# Substitutions in a minibinder against a YopX domain protein

The starting design was a 70-residue minibinder that laid one of its β-strands alongside a strand of its target, a YopX protein domain-containing protein. All structures here were computed rather than measured, so every effect on binding is a prediction.

Target sequence, possibly one domain of the protein: MNTAWRVWNGHEMYYRDDEQELSLEIGKDEWILWRNDPDGCRVALAKSFDGESVLMWGTGFFDAGVIYQADIIKGKRESTGHPGYDEVLGKVEFSKDTHGFYIEGMGAGPLYNIEPNFELLGDVYQNPELLEGVE

Starting binder: ERFLVEIFKPGAEDDAPVVPTADGNDLIVQVDTRDDTVIFLFALPVDVSDFDVTARIRDGRVHVDLRERQ

Predicted starting complex, target first:
């Protein structure tokens, strides 16, 4: 139903629903996050070309909370080739090769087949320390 | 209920093609310019799926009018 997105601008994370008056402008080669000023002006909060900002889409998986690109997930997935589970700890990425979301790190693999009782720990921009022992 | 939304798009030609869509709490506005297609995503505070929506471009702004159906 709703399009999920968030933007990191180098020091603050902006979510679609955190502020009224946010708009995301998406062009051919660039995007800009705007905040409308009550006076009828608008201010750019982040730009794809400023060297710092990152736009992240919601993955559309798991209704219990929105999982975004760059989120850090801890959980498990069924092992291949033997009984049991592999532990998962890694970041959510979009894979251009498979056109799907993927967890990079320990127990790497597609996002869609992680067990549903996983834990969302944070994201790589606000919590970079969570992956220092994995990578 | 009614929402009037202005989206600033400097350089857009008056009366350029614009396609607004209201779905859930999303207002999605597609502007087709000579050089590219630009999409604006704007969140509204209420579900607007059943609103009548119109939009036009004038003076570098996209004027969007959302009206709850009677």
């Amino acid at each position: 139903m709703n399009t999920a997105w968030r933007v990191w601008n180098g020091h603050e994370m902006y979510y679609r629903d955190d502020e009224q008056e946010l708009s995301l402008e998406i062009g051919k080669d660039e995007w800009i996050l705007w905040r409308n000023d009550p006076d009828g002006c608008r201010v750019a909060l982040a730009k794809s070309f400023d060297g710092e900002s990152v736009l992240m889409w919601g993955t559309g998986f798991f209704d219990a909370g929105v999982i975004y690109q760059a989120d850090i997930i801890k959980g498990k997935r069924e092992s291949t080739g033997h009984p049991g589970y592999d532990e998962v700890l890694g970041k959510v990425e979009f894979s251009k090769d498979t056109h799907g979301f993927y967890i990079e790190g320990m127990g790497a693999g597609p996002l869609y087949n992680i067990e549903p009782n996983f834990e969302l720990l944070g994201d790589v921009y606000q919590n970079p320390e969570l992956l220092e022992g994995v990578e | 209920e009614r929402f009037l939304v202005e989206i600033f798009k400097p350089g857009a030609e008056d009366d350029a093609p614009v396609v607004p869509t209201a779905d859930g709490n999303d207002l999605i506005v597609q502007v087709d310019t000579r050089d590219d297609t630009v999409i604006f995503l704007f969140a509204l505070p209420v579900d607007v799926s059943d609103f009548d929506v119109t939009a036009r471009i004038r003076d570098g702004r996209v004027h969007v009018d959302l009206r709850e159906r009677q």

In the binder's fourth strand, I39 and L41 made backbone hydrogen bonds with target I26 and L24. Nearby, binder D26 formed a salt bridge with target R16, and F8 in the binder's first strand rested against target R42.

Each variant was made from, and compared with, the best design up to that point, called the reference. Residues belong to the binder unless labelled as the target's.

## E6H+T37Y

E6, in the first strand, grazed target N36, while T37, in the fourth, brushed target I26, G27 and K28. Predicted affinity declined from the reference. The variant could not be placed reliably, and such faint original contacts do not explain why.

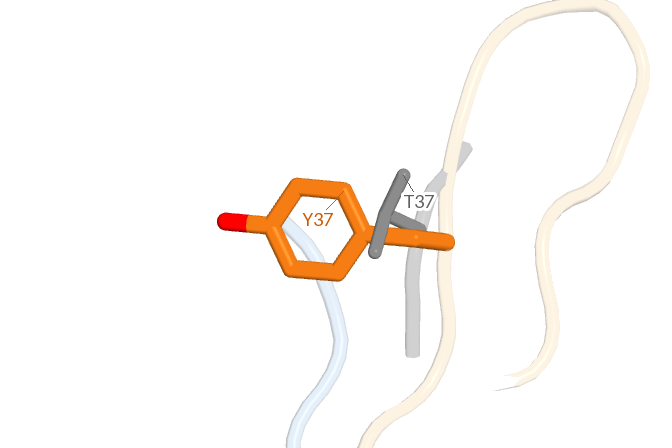
T37Y is shown with the old side chain gray and the new one orange; target residues, blue in other close-ups, are too distant to appear. The close-ups each come from a single predicted structure, whose polar contacts are dashed; only those that persist from model to model count as bonds in the text.

## G24S+V38A

Loop residue G24 lightly touched target M1 and N2, and V38, in the fourth strand, leaned on target E25. The substitutions made the modelled interaction neither appreciably stronger nor weaker. S24 hydrogen-bonded to the backbone of target M1, while the smaller A38 only skimmed target E25 and I26. A gain may have offset a loss, or both may have mattered little.

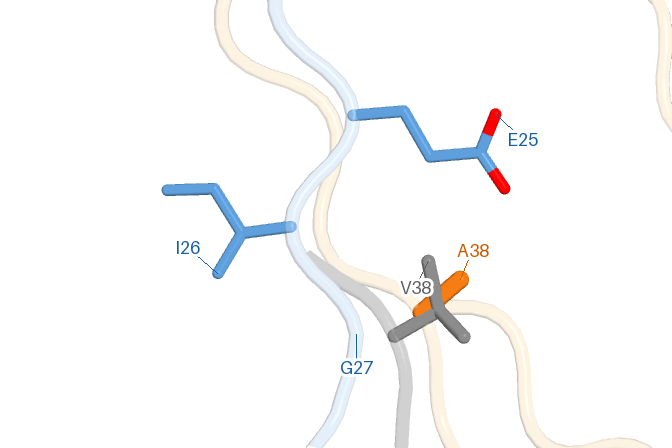
V38A is shown beside target E25, I26 and G27.

## F8Y+L41S

F8 lay against target R42 and bonded to it through its own backbone, while the L41 side chain nestled among target L24, I26 and W57. Predicted binding deteriorated, and no dependable bound arrangement emerged. Serine is probably too small and polar for that hydrophobic patch, although the tyrosine may have contributed.

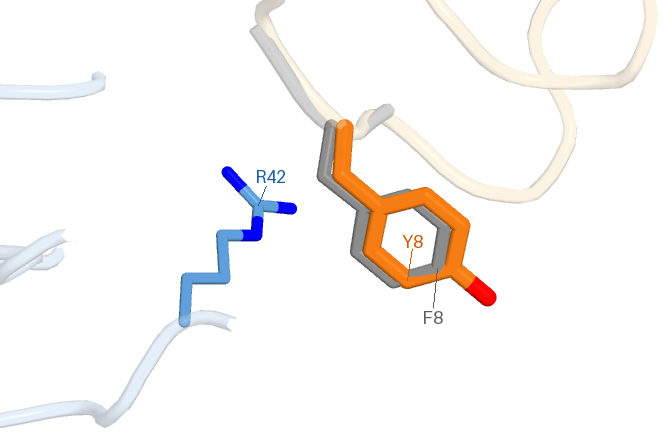
F8Y is overlaid on the reference pose near target R42.

## F40N+D47E

F40, in the fourth strand, rested on target E25, whereas loop residue D47 had no lasting target contact. Computed affinity fell below that of the reference, and the binder's placement became uncertain. Asparagine offers less packing surface and favors strands less than phenylalanine, making it the likelier cause.

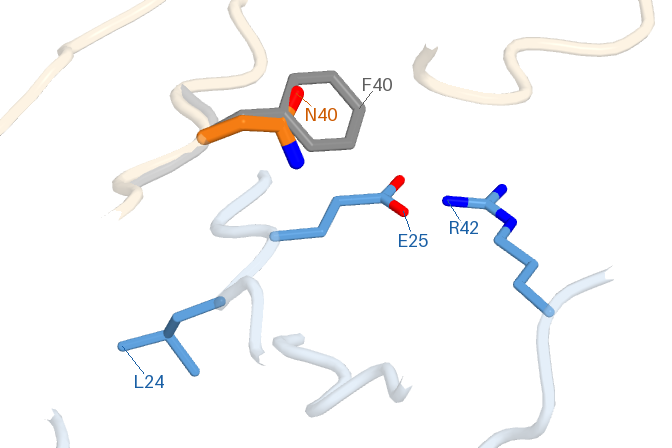
F40N is overlaid on the reference pose with target L24, E25 and R42.

## D23E+F42H

D23, in the second strand, scarcely reached target M1, and F42, in the fourth, sat against target E21 and L22. This pair made the predicted interaction much stronger, and the variant became the reference.

H42 hydrogen-bonded to target S23 and to the backbone of target Q20 and L22, while E23 remained peripheral. Histidine keeps a flat ring but adds nitrogens that can satisfy exposed polar groups along a strand. That probably explains the gain, though neither substitution was tested alone.

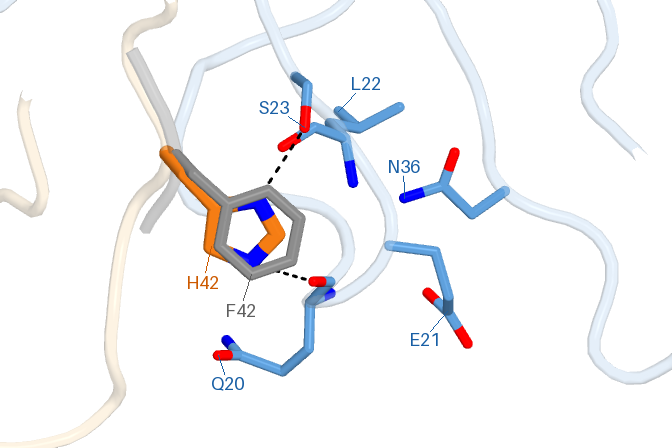
F42H is shown with target Q20, E21, L22, S23 and N36.

## D26N+I39E

D26, in the third strand, hydrogen-bonded to target T3 and paired its charge with target R16; I39 bonded backbone to backbone with target I26. Predicted binding deteriorated sharply, leaving no trustworthy pose. Asparagine resembles aspartate in shape but cannot form a salt bridge, and glutamate puts a charge in the pairing strand. Either could have been responsible.

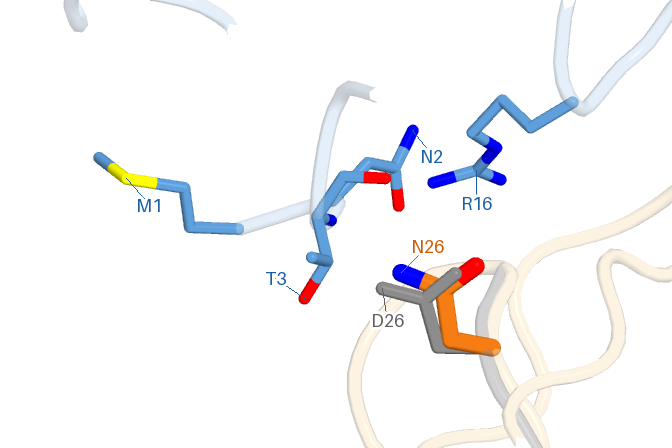
D26N is overlaid on the reference pose near target M1, N2, T3 and R16.

## I39Y+L41F

I39 and L41 held the strand pairing, with L41 also contacting target L24, I26 and W57. Expected affinity stayed about level with the reference. The backbone bonds survived, and F41 settled against target T3 and I26. Both positions apparently had room for aromatic residues, which suit strands, but the pair brought no advantage and was not kept.

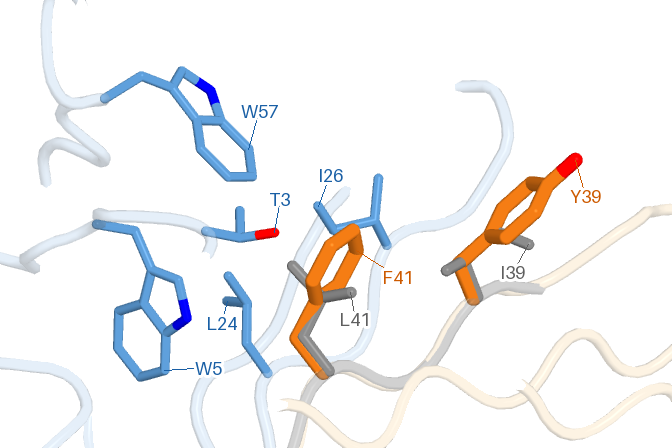
L41F and I39Y are shown with target T3, W5, L24, I26 and W57.

## T37S+P45V

T37 lay at the fringe of target I26, G27 and K28, and loop residue P45 touched target Q20. The computed interaction was about as strong as before. V45 lost steady contact, and H42 lost its bonds to the target backbone, but A43 gained a backbone bond with target L22. These changes may have balanced out.

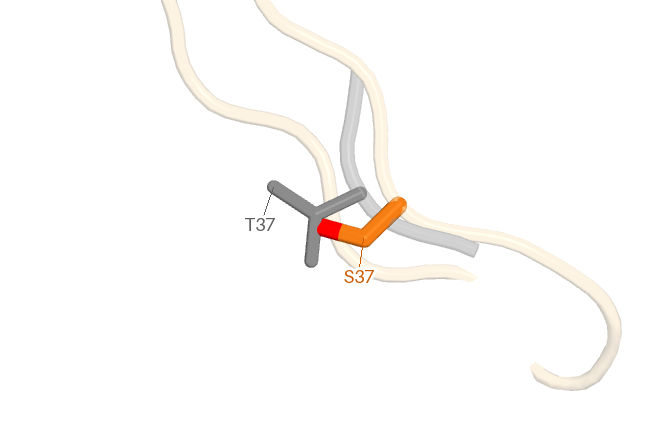
T37S is shown with no target residue near enough to draw.

## F40T+L41Q

F40 covered target E25, and L41 occupied the hydrophobic patch around target W57. Modelled binding deteriorated greatly, with no reliable placement. Threonine suits strands, so the loss of large nonpolar side chains seems a better explanation than strand preference alone.

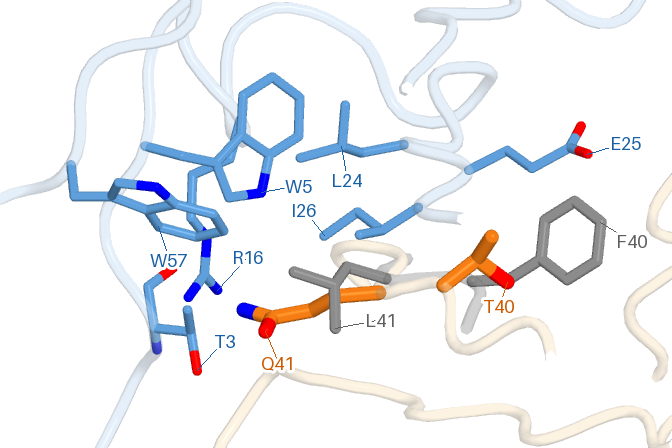
L41Q and F40T are overlaid on the reference pose, with target residues including L24, E25, I26 and W57.

## F8E+K9D

In the reference, F8 lay across target G40, C41 and R42, and loop residue K9 just reached target E25 and R42. Predicted affinity dropped steeply, and the bound geometry was unresolved. Glutamate might have been attracted to target R42, but any benefit was plausibly outweighed by lost packing or by repulsion between D9 and target E25.

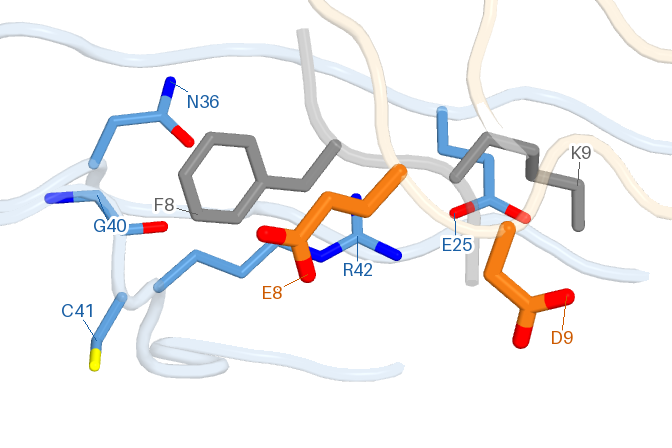
F8E and K9D are shown with target E25, N36, G40, C41 and R42.

## F8Q+D26I

F8 contacted target G40 through R42, while D26 engaged target T3 and R16. The substitutions made the predicted interaction far weaker, without a convincing pose. An isoleucine side chain can supply neither hydrogen bonds nor charge, and glutamine is more polar than phenylalanine, so separate parts of the interface may have suffered together.

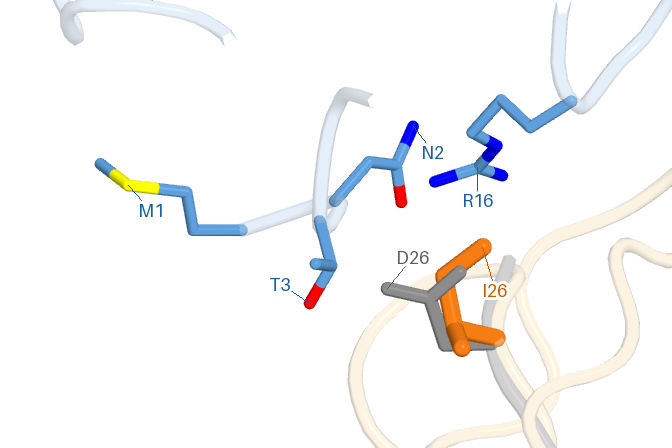
D26I is overlaid on the reference pose beside target M1, N2, T3 and R16.

## V38H+P45N

V38 rested against target E25, and P45 against target Q20. Computed affinity improved, and this variant became the reference.

H38 hydrogen-bonded to target E25 and contacted target G27, whereas N45 found no steady partner. Elsewhere, H42 exchanged its bonds to the target backbone for one to target E21, A43 paired with target L22, and D26 lost a hydrogen bond to target T3. Giving the target's E25 a polar partner plausibly helped, but these shifts complicate the attribution.

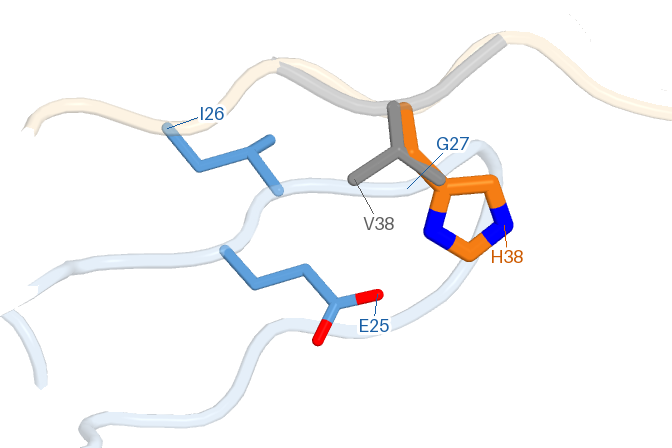
V38H is shown beside target E25, I26 and G27.

## I39S+F40Y

I39 paired with the backbone of target I26, and F40 lay on target E25. Expected binding deteriorated severely, and the binder had no well-defined position. Serine may have destabilized the strand, or tyrosine's added hydroxyl may have fitted poorly at position 40.

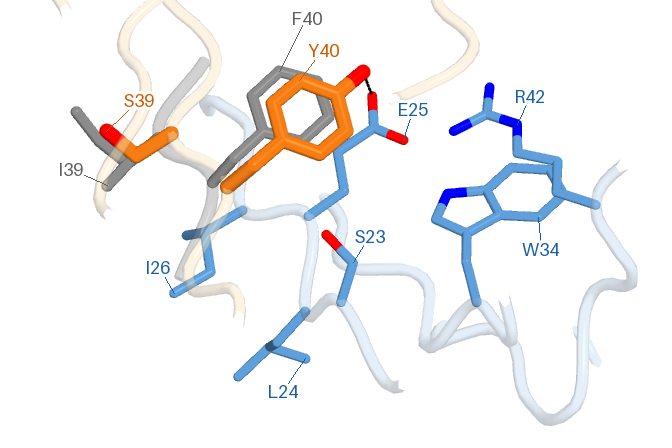
F40Y and I39S are shown with target S23, L24, E25, I26, W34 and R42.

## I7T+H42I

I7, in the first strand, had no persistent target contact; H42 hydrogen-bonded to target E21 and touched target S23. The pair made the modelled interaction much weaker. I42 still touched target S23 but lacked the hydrogen bond. T7 bonded to target R42, while F8 lost its hold on that arginine and K9 lost its salt bridge to target E25. Disruption at either site could account for the decline.

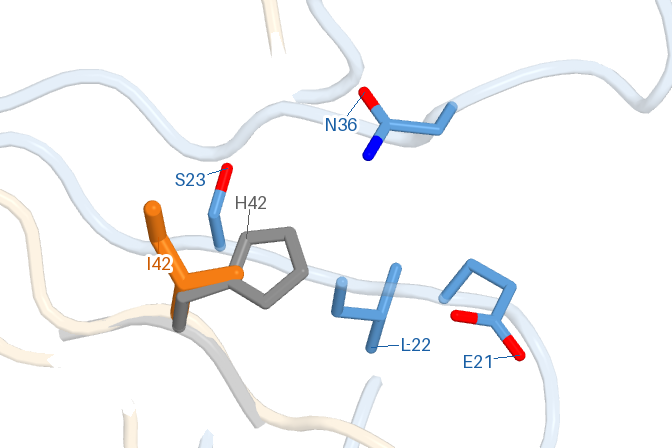
H42I is shown with target E21, L22, S23 and N36.

## F8K+H38Y

F8 spanned target G40, C41 and R42, and H38 bonded to target E25 while touching target G27. Predicted binding deteriorated greatly, although D26 regained its bond to target T3. K8 kept contact only with target R42, a like charge, and Y38 packed without hydrogen-bonding to target E25. Reduced packing at position 8 and the missing bond at 38 probably both mattered.

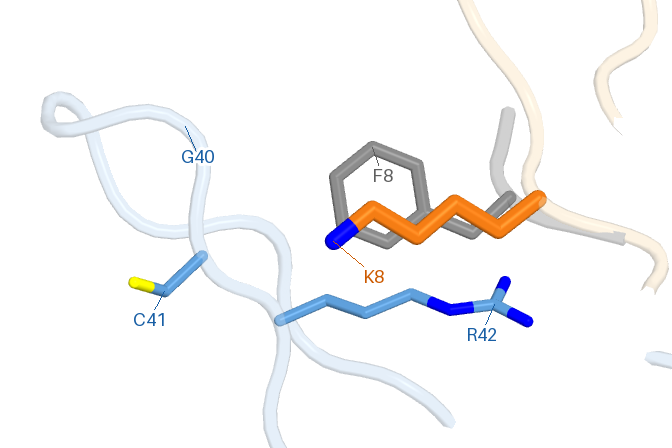
F8K is shown beside target G40, C41 and R42.

## F8P+N45P

F8 again lay over target G40 through R42, while N45 had no stable target contact. Predicted affinity improved, making this variant the reference.

P8 fitted against target N36, G40 and R42 and kept the backbone bond to the arginine; the restored P45 only grazed target Q20. Among other shifts, D26 regained a bond to target T3, H42 lost its bond to target E21, and L41 lost contact with target I26. Proline's compact ring may suit the surface at position 8, though a stiffer loop at 45 could also have helped.

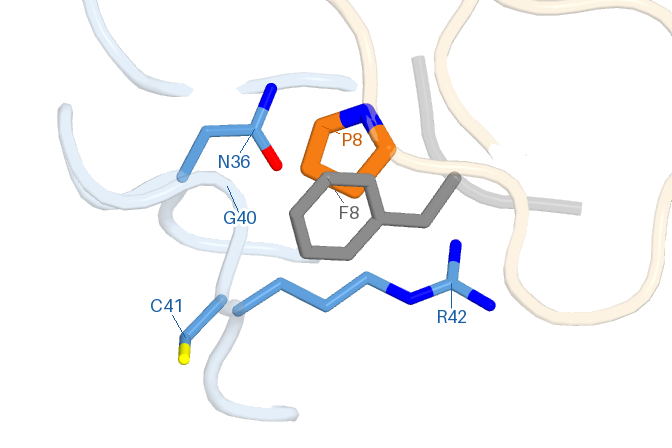
F8P is shown with target N36, G40, C41 and R42.

## F40S+H42D

F40 leaned on target E25, and H42 now bonded to the backbone of target Q20 and L22. These substitutions made the computed interaction far weaker, and no credible pose remained. Serine probably sacrificed packing, while aspartate may have been repelled by nearby backbone carbonyls and acidic target residues.

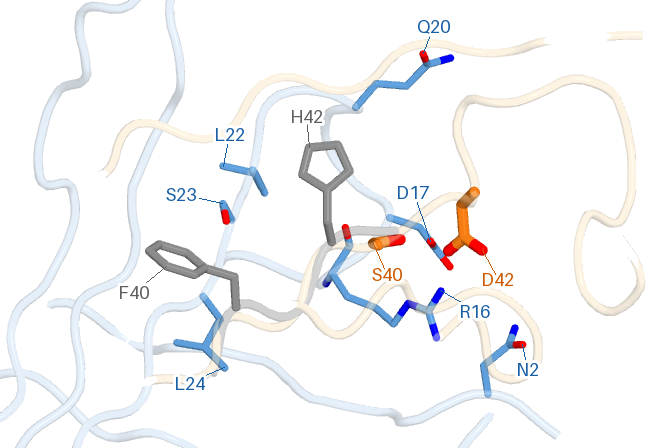
H42D and F40S are overlaid on the reference pose, with target residues including D17, Q20, L22 and S23.

## The best design and what the target favors

The F8P+N45P variant ranked highest, with far better predicted binding than the start and a confidently modelled interface. It carried F8P+D23E+V38H+F42H, position 45 having returned to proline.

Final binder: ERFLVEIPKPGAEDDAPVVPTAEGNDLIVQVDTRDDTHIFLHALPVDVSDFDVTARIRDGRVHVDLRERQ

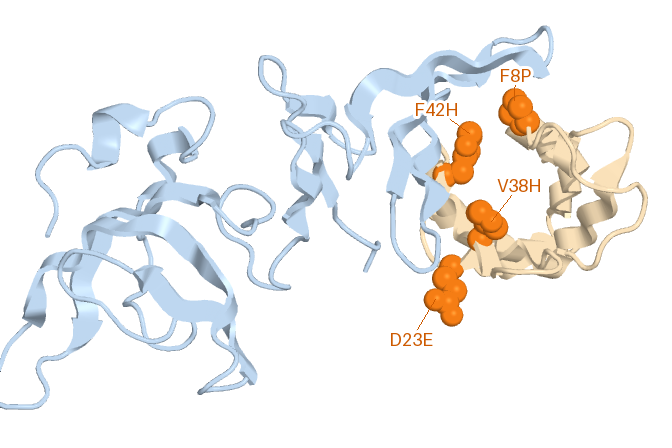
The final complex is shown with the target pale blue, the binder pale orange and side chains that differ from the start as orange spheres.

The predictions favor a binder strand paired with target L24 and I26 and carrying bulky, largely nonpolar side chains: isoleucine or tyrosine at 39, phenylalanine at 40, and leucine or phenylalanine at 41. Small polar or charged residues there are best avoided. Every variant replacing F40 fared worse, even with tyrosine, though each carried another substitution.

On either side, they favor histidines able to hydrogen-bond, at 38 with target E25 and at 42 with the target's Q20 to S23 stretch. Variants with isoleucine or aspartate at 42 fared much worse. They also favor keeping aspartate at 26 for target T3 and R16, and a nonpolar ring at 8, proline or phenylalanine, over a charged or polar side chain. Because substitutions came in pairs, each of these preferences remains an inference.